# A nanobody against Group-specific protein, mutation by mutation

A phenylalanine in a loop of Group-specific protein is the landmark of this site. The starting nanobody (VHH) surrounds it with residues from its framework and from the binding loops CDR1 and CDR2, while CDR3 lies along the neighboring stretch of the target. All structures and binding effects described here are computed, and none is measured.

Target sequence: MIKVEIDEIEVRRMYLEKLKEKMKEVESELVFWDSKELMRRTCMCWNTIQDKFFFDPRFPKFKVGGKWYFPTKETREFLIEWLYEQPRY

Starting nanobody: EVQLVESGGGLVQPGGSLTLSCAASGFSVDDKMSAWYRQAPGKKRELVAGIIDEENPVYMDSVKGRFTISRDNAKNSVYLQMNSLRAEDTAVYYCATYDSDLNPWGWVWGQGTLVTVSS

Folding the sequences together gives this model.
């Protein structure tokens, strides 16, 4: 009886801690990525990005003031879809 | 009216050369991403060459050293010089320019020009 109640309290505490971590991630998310962030998030250099997917018509990209910007949500969705389409070993 | 019009396609022998032209009207190609794509019958449309900036054009592997993309801002045109043509280069070639301000989907496409490489 007491052990079951203690386990529930601990599970709720762990859940709240995980929720706080997720909220912190959401608050720190960029609305747009620039080219440096795209390279960092994909682990690809610019030449690889150009060769692999930059010219894909589905890839969302905006040129603003001479720089490229990529909306975060749509870019993530594209990249996951694109990755699943790639040849696997 | 915003438009891209390709020209210069035709029949050519293997090893021959063609220059494709893409004239833009209603918008400027200056400072824009432009590219040539091609589609052979029964195949997916594929990138042939692209310019994001003029210093580092991108080419698909099979055309490197044979094809050259260029842009002439004074003529508001994009070109594809095709040398050492092969039968596998036979396709409809499409010009495209990306400008997110002109089109909700970002790309303006031409209607295509046919290139046939045959003896």
């Amino acid at each position: 009886m007491i052990k079951v109640e203690i386990d529930e309290i601990e599970v709720r505490r762990m859940y709240l801690e995980k929720l706080k971590e997720k909220m912190k991630e959401v608050e720190s998310e960029l609305v747009f990525w620039d080219s440096k962030e795209l390279m960092r998030r994909t682990c690809m250099c610019w030449n690889t990005i150009q060769d692999k997917f930059f010219f894909d018509p589905r890839f969302p990209k905006f040129k603003v003031g001479g720089k490229w910007y990529f909306p975060t949500k749509e870019t993530r969705e594209f990249l996951i879809e694109w990755l699943y389409e790639q040849p696997r070993y | 009216e915003v438009q891209l019009v390709e020209s210069g396609g035709g029949l050519v022998q293997p090893g021959g050369s063609l220059t494709l032209s893409c004239a833009a009207s209603g918008f400027s190609v200056d400072d824009k991403m432009s590219a040539w794509y091609r589609q052979a019958p029964g195949k997916k449309r594929e990138l042939v060459a692209g310019i994001i900036d003029e210093e580092n054009p991108v080419y698909m592997d099979s055309v490197k050293g044979r094809f050259t993309i260029s842009r002439d801002n004074a003529k508001n045109s994009v070109y594809l010089q095709m040398n050492s043509l092969r039968a596998e280069d036979t396709a409809v070639y499409y010009c495209a320019t990306y400008d997110s301000d002109l089109n909700p989907w970002g790309w303006v496409w031409g209607q295509g020009t046919l290139v046939t490489v045959s003896s």

Numbering runs sequentially along each chain and follows no antibody scheme. Each candidate carries one binder mutation and is compared with the template, the best design up to that point.

## CDR2 and CDR3 along the target's loop

Binder I52, in CDR2, rests against the target's Q50, F54, F55 and W68. What does I52->W do?

The mutation is disfavored by the calculation, so I52 stays. The candidate cannot be placed reliably on the target, which leaves its contacts unknown. A rigid indole may be too bulky for a space already bordered by aromatic rings.

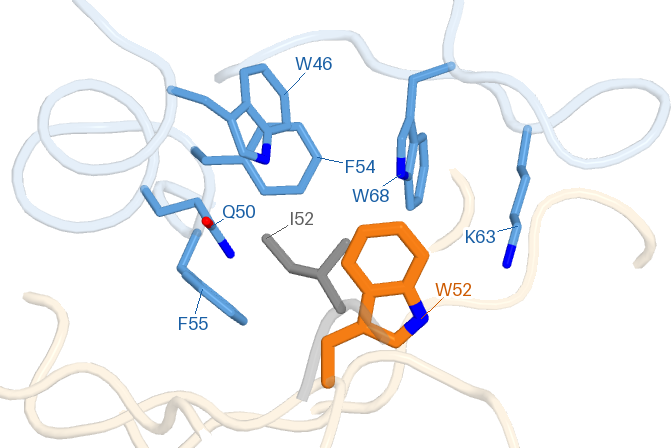
I52->W near target W46, Q50, F54, F55, K63 and W68, with the old side chain gray, the new one orange and target residues blue. Each close-up shows one of several predicted models, with close polar atoms joined by dashes; the description keeps to bonds found in a majority of the models.

In CDR3, the small side chain of S100 lies against the target's F62. How does S100->H fare?

It comes out about level in the prediction, and the template keeps serine. Histidine also meets F62, so there seems to be room for a ring here, though it finds no additional partner.

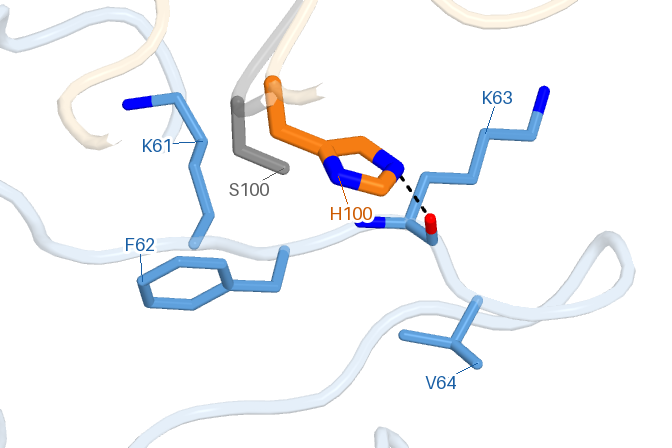
S100->H beside target K61, F62, K63 and V64.

Binder G50, in CDR2, only grazes the target's F55. What follows when G50->S gives it a side chain?

This candidate comes out behind in the prediction and is dropped. No dependable bound arrangement emerges. Even serine may crowd the space that the F55 ring occupies, or the backbone may need the freedom of glycine.

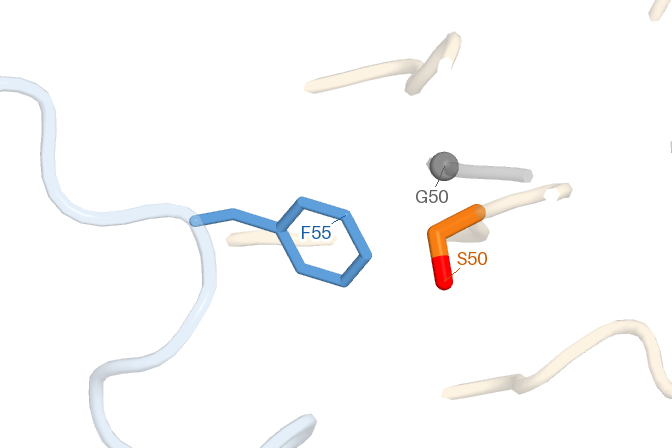
G50->S beside target F55.

W107 in CDR3 leans on the target's P57. What is the effect of W107->K?

The calculation disfavors it, and W107 remains. The modelled complex is too uncertain to read. Aromatic faces commonly stack well on proline rings, and a flexible, charged lysine probably offers a poor substitute.

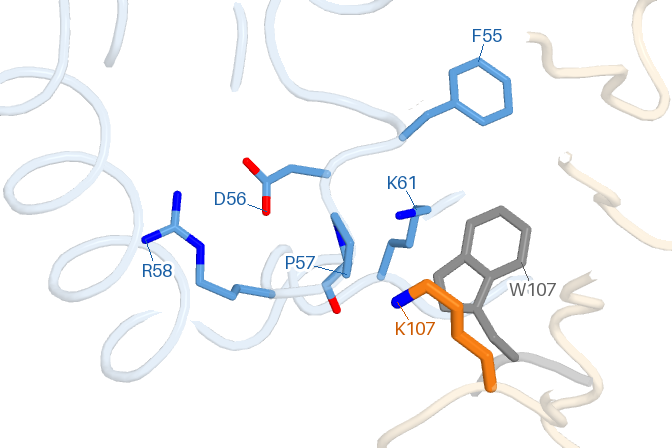
W107->K with target F55, D56, P57, R58 and K61.

Back at binder G50, with its faint contact to the target's F55, how does G50->D compare?

Aspartate falls behind the template in the prediction and is set aside, with no trustworthy placement on the target. A charge is costly to bury beside a phenyl ring, but since neutral serine also loses, lack of room may be the common cause.

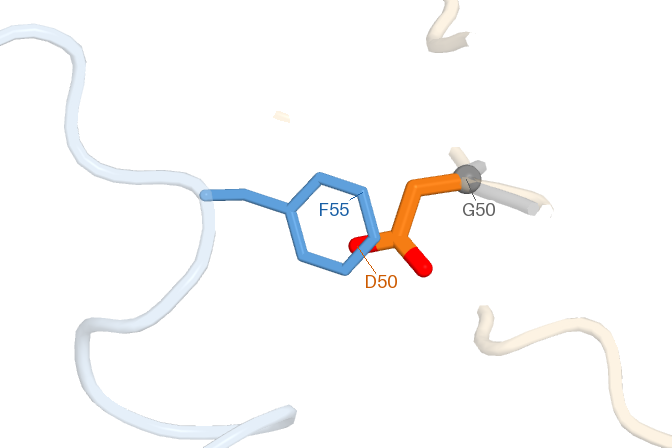
G50->D near target F55, with the candidate laid onto the template's pose.

## CDR3 and the edge of the target's strand

N103 in CDR3 has no lasting contact with the target. What comes of N103->G?

The mutation is strongly favored by the calculation, and this candidate becomes the template. G103 itself only brushes the target's K61 and F62, but the whole binder shifts. Binder P104 now sits against target P60 and forms a backbone-to-backbone hydrogen bond with K61. Binder D53 gains a salt bridge to target K63, while binder V58 loses touch with target Q50.

Glycine can adopt backbone angles that are difficult for other residues. It plausibly lets CDR3 turn so that its neighbor reaches the target, which would explain how a residue with so little contact can matter so much.

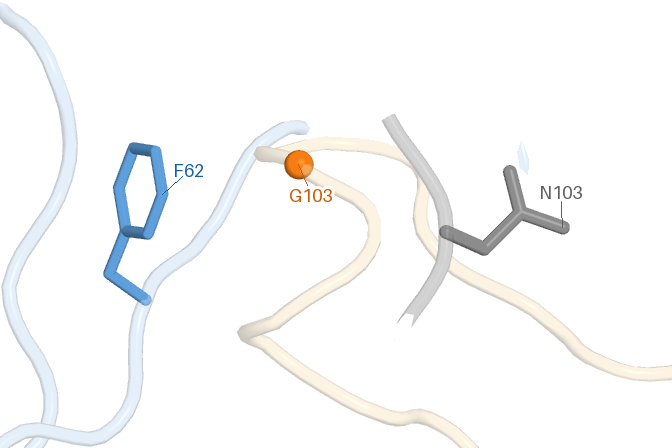
N103->G near target F62, with the old binder laid onto the new pose.

Binder P104 now touches the target's P60 and F62 and shares a backbone hydrogen bond with K61. Where does P104->F land?

It lands far behind in the prediction, so proline is kept. The candidate has no reliable bound position. Proline restricts its own backbone and may hold the hydrogen bond in line, whereas phenylalanine removes that restraint and adds considerable bulk.

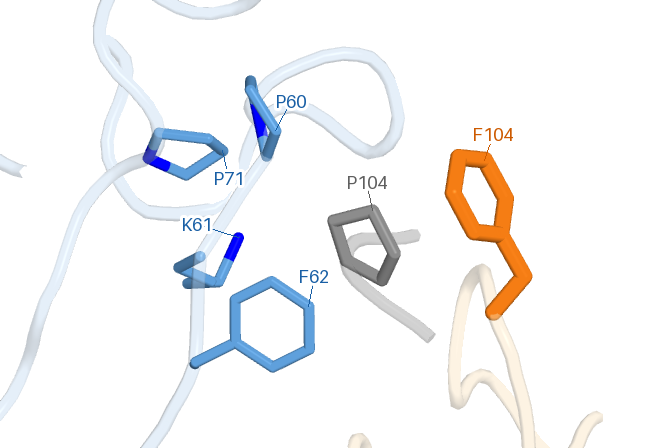
P104->F with target P60, K61, F62 and P71, the candidate laid onto the template's pose.

In this template, binder S100 contacts the target's F62 and hydrogen-bonds to the backbone of K63. What does S100->G change?

The candidate is disfavored by the calculation, and S100 stays. Glycine makes no persistent contact with the target. Given the earlier tolerance of histidine, the position seems to need a side chain that reaches F62, though not necessarily a hydroxyl.

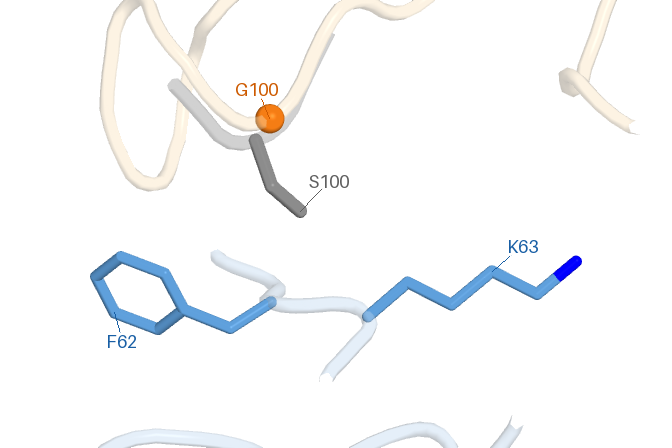
S100->G beside target F62 and K63.

Binder W107 still covers the target's P57. How does W107->V, a smaller but still nonpolar choice, perform?

The calculation strongly disfavors it, and the template is unchanged. No credible complex is available to inspect. With both lysine and valine behind tryptophan, the likely requirement is a broad, flat surface against the proline, which hydrophobicity alone does not supply.

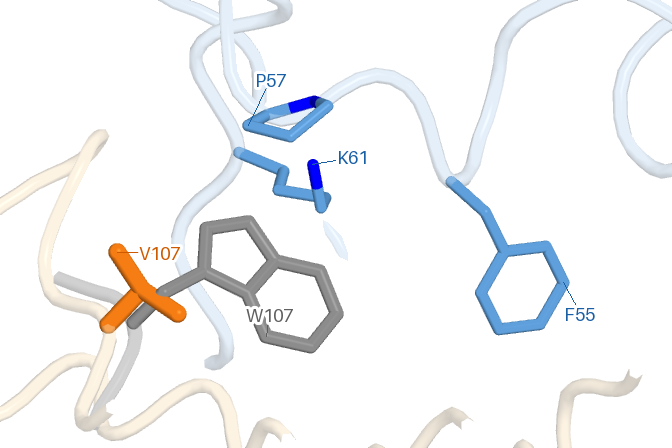
W107->V with target F55, P57 and K61.

Y98 in CDR3 hydrogen-bonds to the backbone of the target's K61 and presses against K61 and W68. What happens with Y98->H?

Histidine comes out ahead in the prediction and joins G103 in the template. It keeps both the hydrogen bond and the packing at K61 but gives up W68. The smaller polar ring may fit more comfortably here, although the contacts alone do not explain the gain.

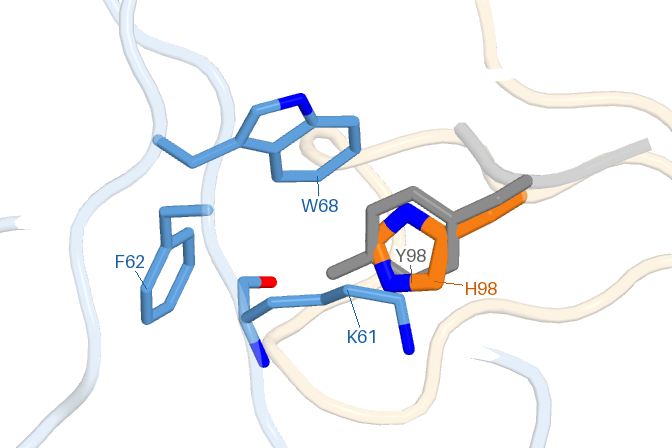
Y98->H with target K61, F62 and W68.

## CDR2 and the aromatic cluster

Binder I51, in CDR2, makes only marginal contact with the target's F55. What does the calculation make of I51->Y?

It is neither favored nor disfavored, and isoleucine is retained. Tyrosine is just as peripheral to F55, which suggests that this side chain points mostly away from the interface.

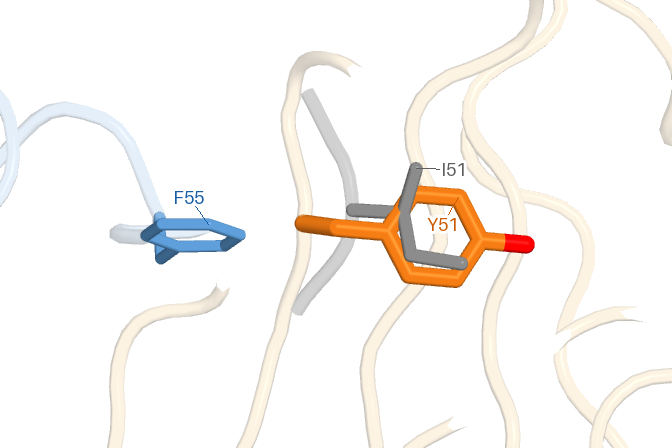
I51->Y near target F55.

Next door, binder I52 sits among the target's Q50, F54, F55 and W68. How does the swap to its isomer, I52->L, turn out?

The prediction is essentially a tie, so the template stands. Leucine reaches the same target residues. Moving the branch of an equally large nonpolar side chain apparently makes little difference.

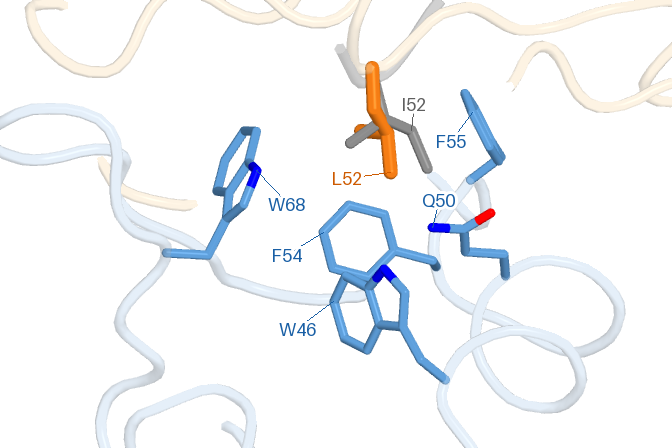
I52->L among target W46, Q50, F54, F55 and W68.

What if binder I51, at the fringe of the target's F55, is shortened by I51->V?

This candidate draws level in the prediction and is not carried forward. Valine skims F55 as isoleucine does, so the missing carbon probably contributes little to the interface.

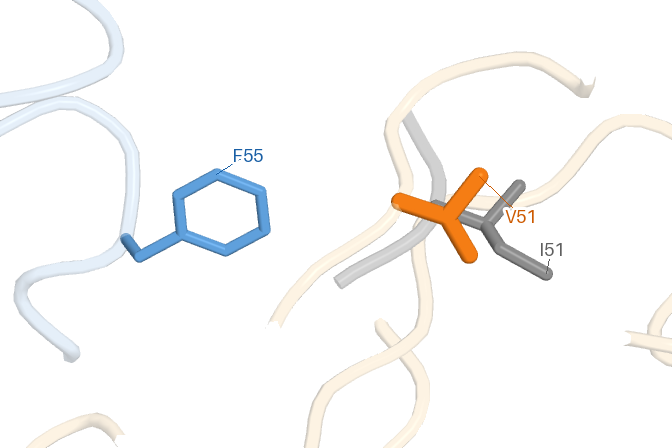
I51->V near target F55.

I52->M puts an unbranched side chain where binder I52 meets the target's Q50, F54, F55 and W68. What is the result?

Methionine is favored by the calculation and enters the template alongside H98 and G103. It contacts Q50, F54 and F55 but no longer W68, and binder D53 now lies closely against its salt-bridge partner, target K63. Flexibility is a plausible reason: methionine can bend around the rings in ways that isoleucine, leucine and tryptophan cannot, perhaps letting its neighbor settle.

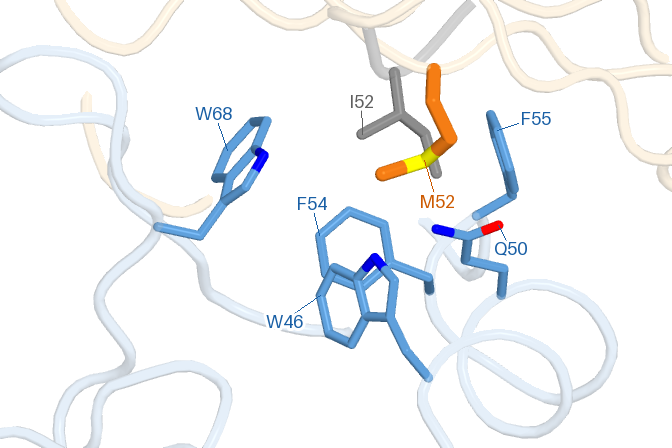
I52->M among target W46, Q50, F54, F55 and W68.

With M52 in place, binder I51 still only brushes the target's F55. How does I51->W fare?

It comes out behind in the prediction, and I51 is kept. Tryptophan makes no more of F55, and binder V58 loses its contact with target Q50. The large ring may disturb the arrangement of CDR2 while adding nothing of its own.

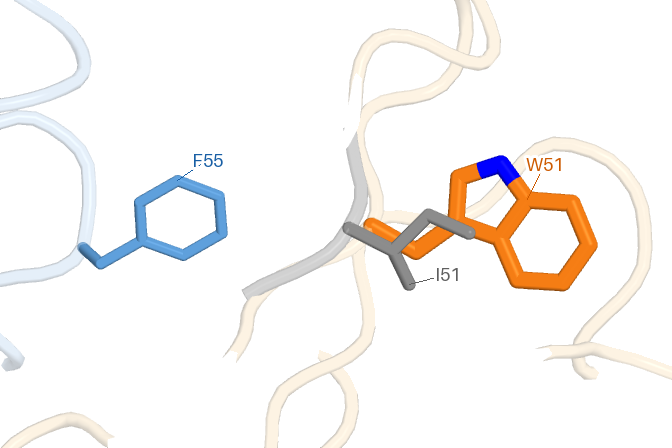
I51->W near target F55.

## The rim and the supporting positions

S28 in CDR1 has no stable partner on the target. What does S28->T do?

The calculation shows no real preference, and serine stays. Threonine likewise makes no lasting contact, as one would expect of a conservative change outside the interface.

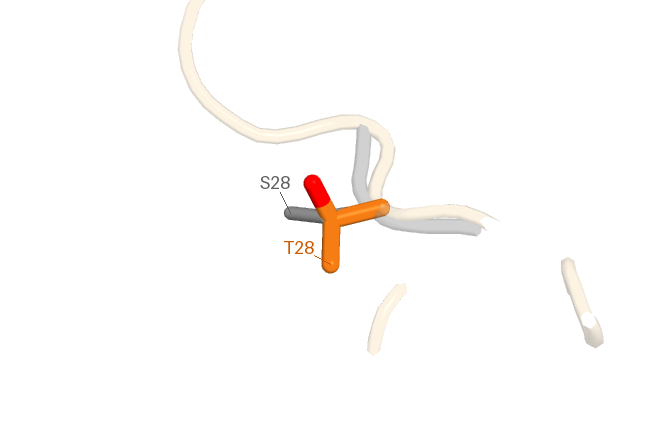
S28->T, with no target residue close enough to be drawn.

W105 in CDR3 lies against the target's R58, P60 and E74 and hydrogen-bonds to the backbone of R58. What follows from W105->N?

The mutation is disfavored by the calculation and is not adopted. Asparagine loses these interactions and merely grazes target P57. It can donate a hydrogen bond, as the indole can, but it probably lacks the reach and surface to span this patch.

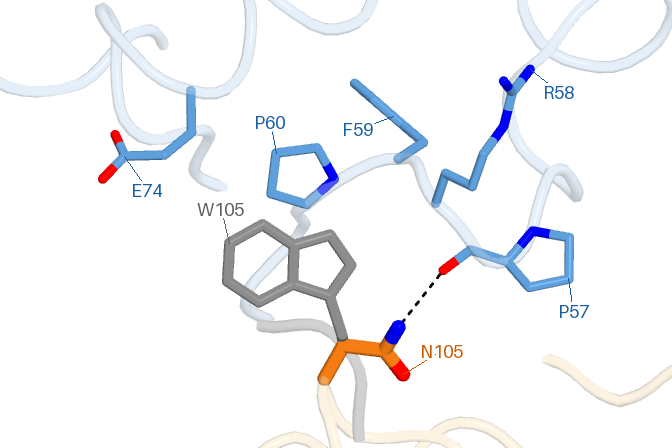
W105->N with target P57, R58, F59, P60 and E74.

Returning to binder I51 and its slight contact with the target's F55, where does I51->F rank?

The prediction puts it behind the template, which keeps I51. Phenylalanine remains marginal to F55, but its neighbors move. Binder M52 trades target F55 for W46 and W68, and binder D53 loses both its packing and its salt bridge with target K63.

As with tryptophan, the cost seems indirect. Tyrosine is neutral in the earlier template with I52, so the effect of a ring here may depend on the adjacent residue.

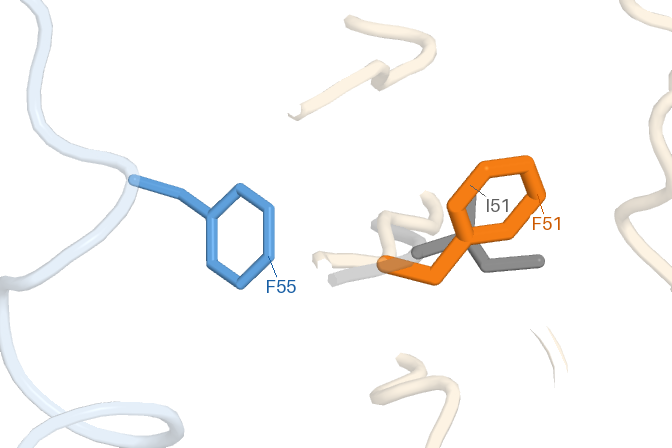
I51->F near target F55.

Binder G103 lightly touches the target's K61 and F62. What is the effect of G103->L?

This candidate comes out far behind in the prediction, and glycine remains. Leucine finds no steady partner. Binder P104 loses target P60 and its backbone bond to K61, and binder W105 loses its hydrogen bond to target R58. New contacts from binder H98 to target W68 and from binder W107 to target K61 do not compensate. With asparagine and leucine both well behind glycine, the shape of the turn is the likely explanation.

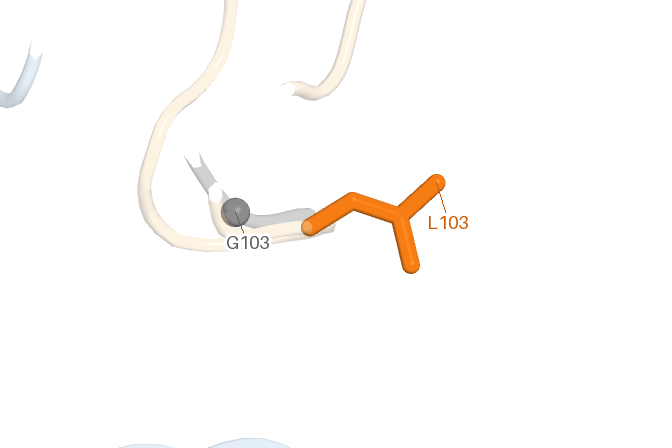
G103->L, with the old binder laid onto the new pose and no target residue close enough to be drawn.

## The whole interface

The best design combines N103->G, Y98->H and I52->M. It comes out far ahead of the starting nanobody in the prediction, and its interface is modelled with confidence.

Final sequence: EVQLVESGGGLVQPGGSLTLSCAASGFSVDDKMSAWYRQAPGKKRELVAGIMDEENPVYMDSVKGRFTISRDNAKNSVYLQMNSLRAEDTAVYYCATHDSDLGPWGWVWGQGTLVTVSS

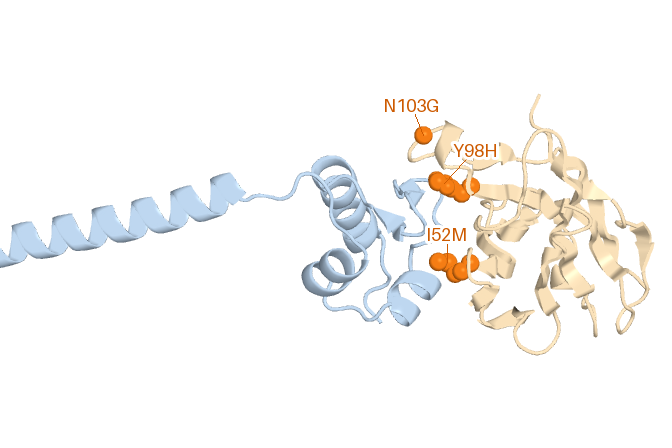
The final complex, with the target pale blue, the binder pale orange and the side chains that differ from the start as orange spheres.

Around the target's F54 and F55, the predictions favor a close, adaptable nonpolar surface. Binder M33, A35, L47, M52 and V58 provide it, with methionine the best residue tried at 52 and glycine preferred at 50. Polar contacts border this patch, from binder Y37 to the backbone of target F55, from binder N56 to target Q50, and from binder D31 and D53 to target K63, although no mutation tests them directly.

Along the target's P57 to K63, the predictions favor a CDR3 that can lie backbone to backbone with the target. That means glycine at 103 and proline at 104, supported by histidine at 98 against target K61 and a side chain at 100 that reaches target F62. The broad rings of binder W105 and W107 cover target P60 and P57, respectively.

The changes to avoid, according to the calculation, are serine or aspartate at binder position 50, tryptophan at 52, phenylalanine or tryptophan at 51 beside M52, and glycine at 100. The largest predicted penalties come from replacing the binder's glycine-proline pair or cutting W107 down to valine.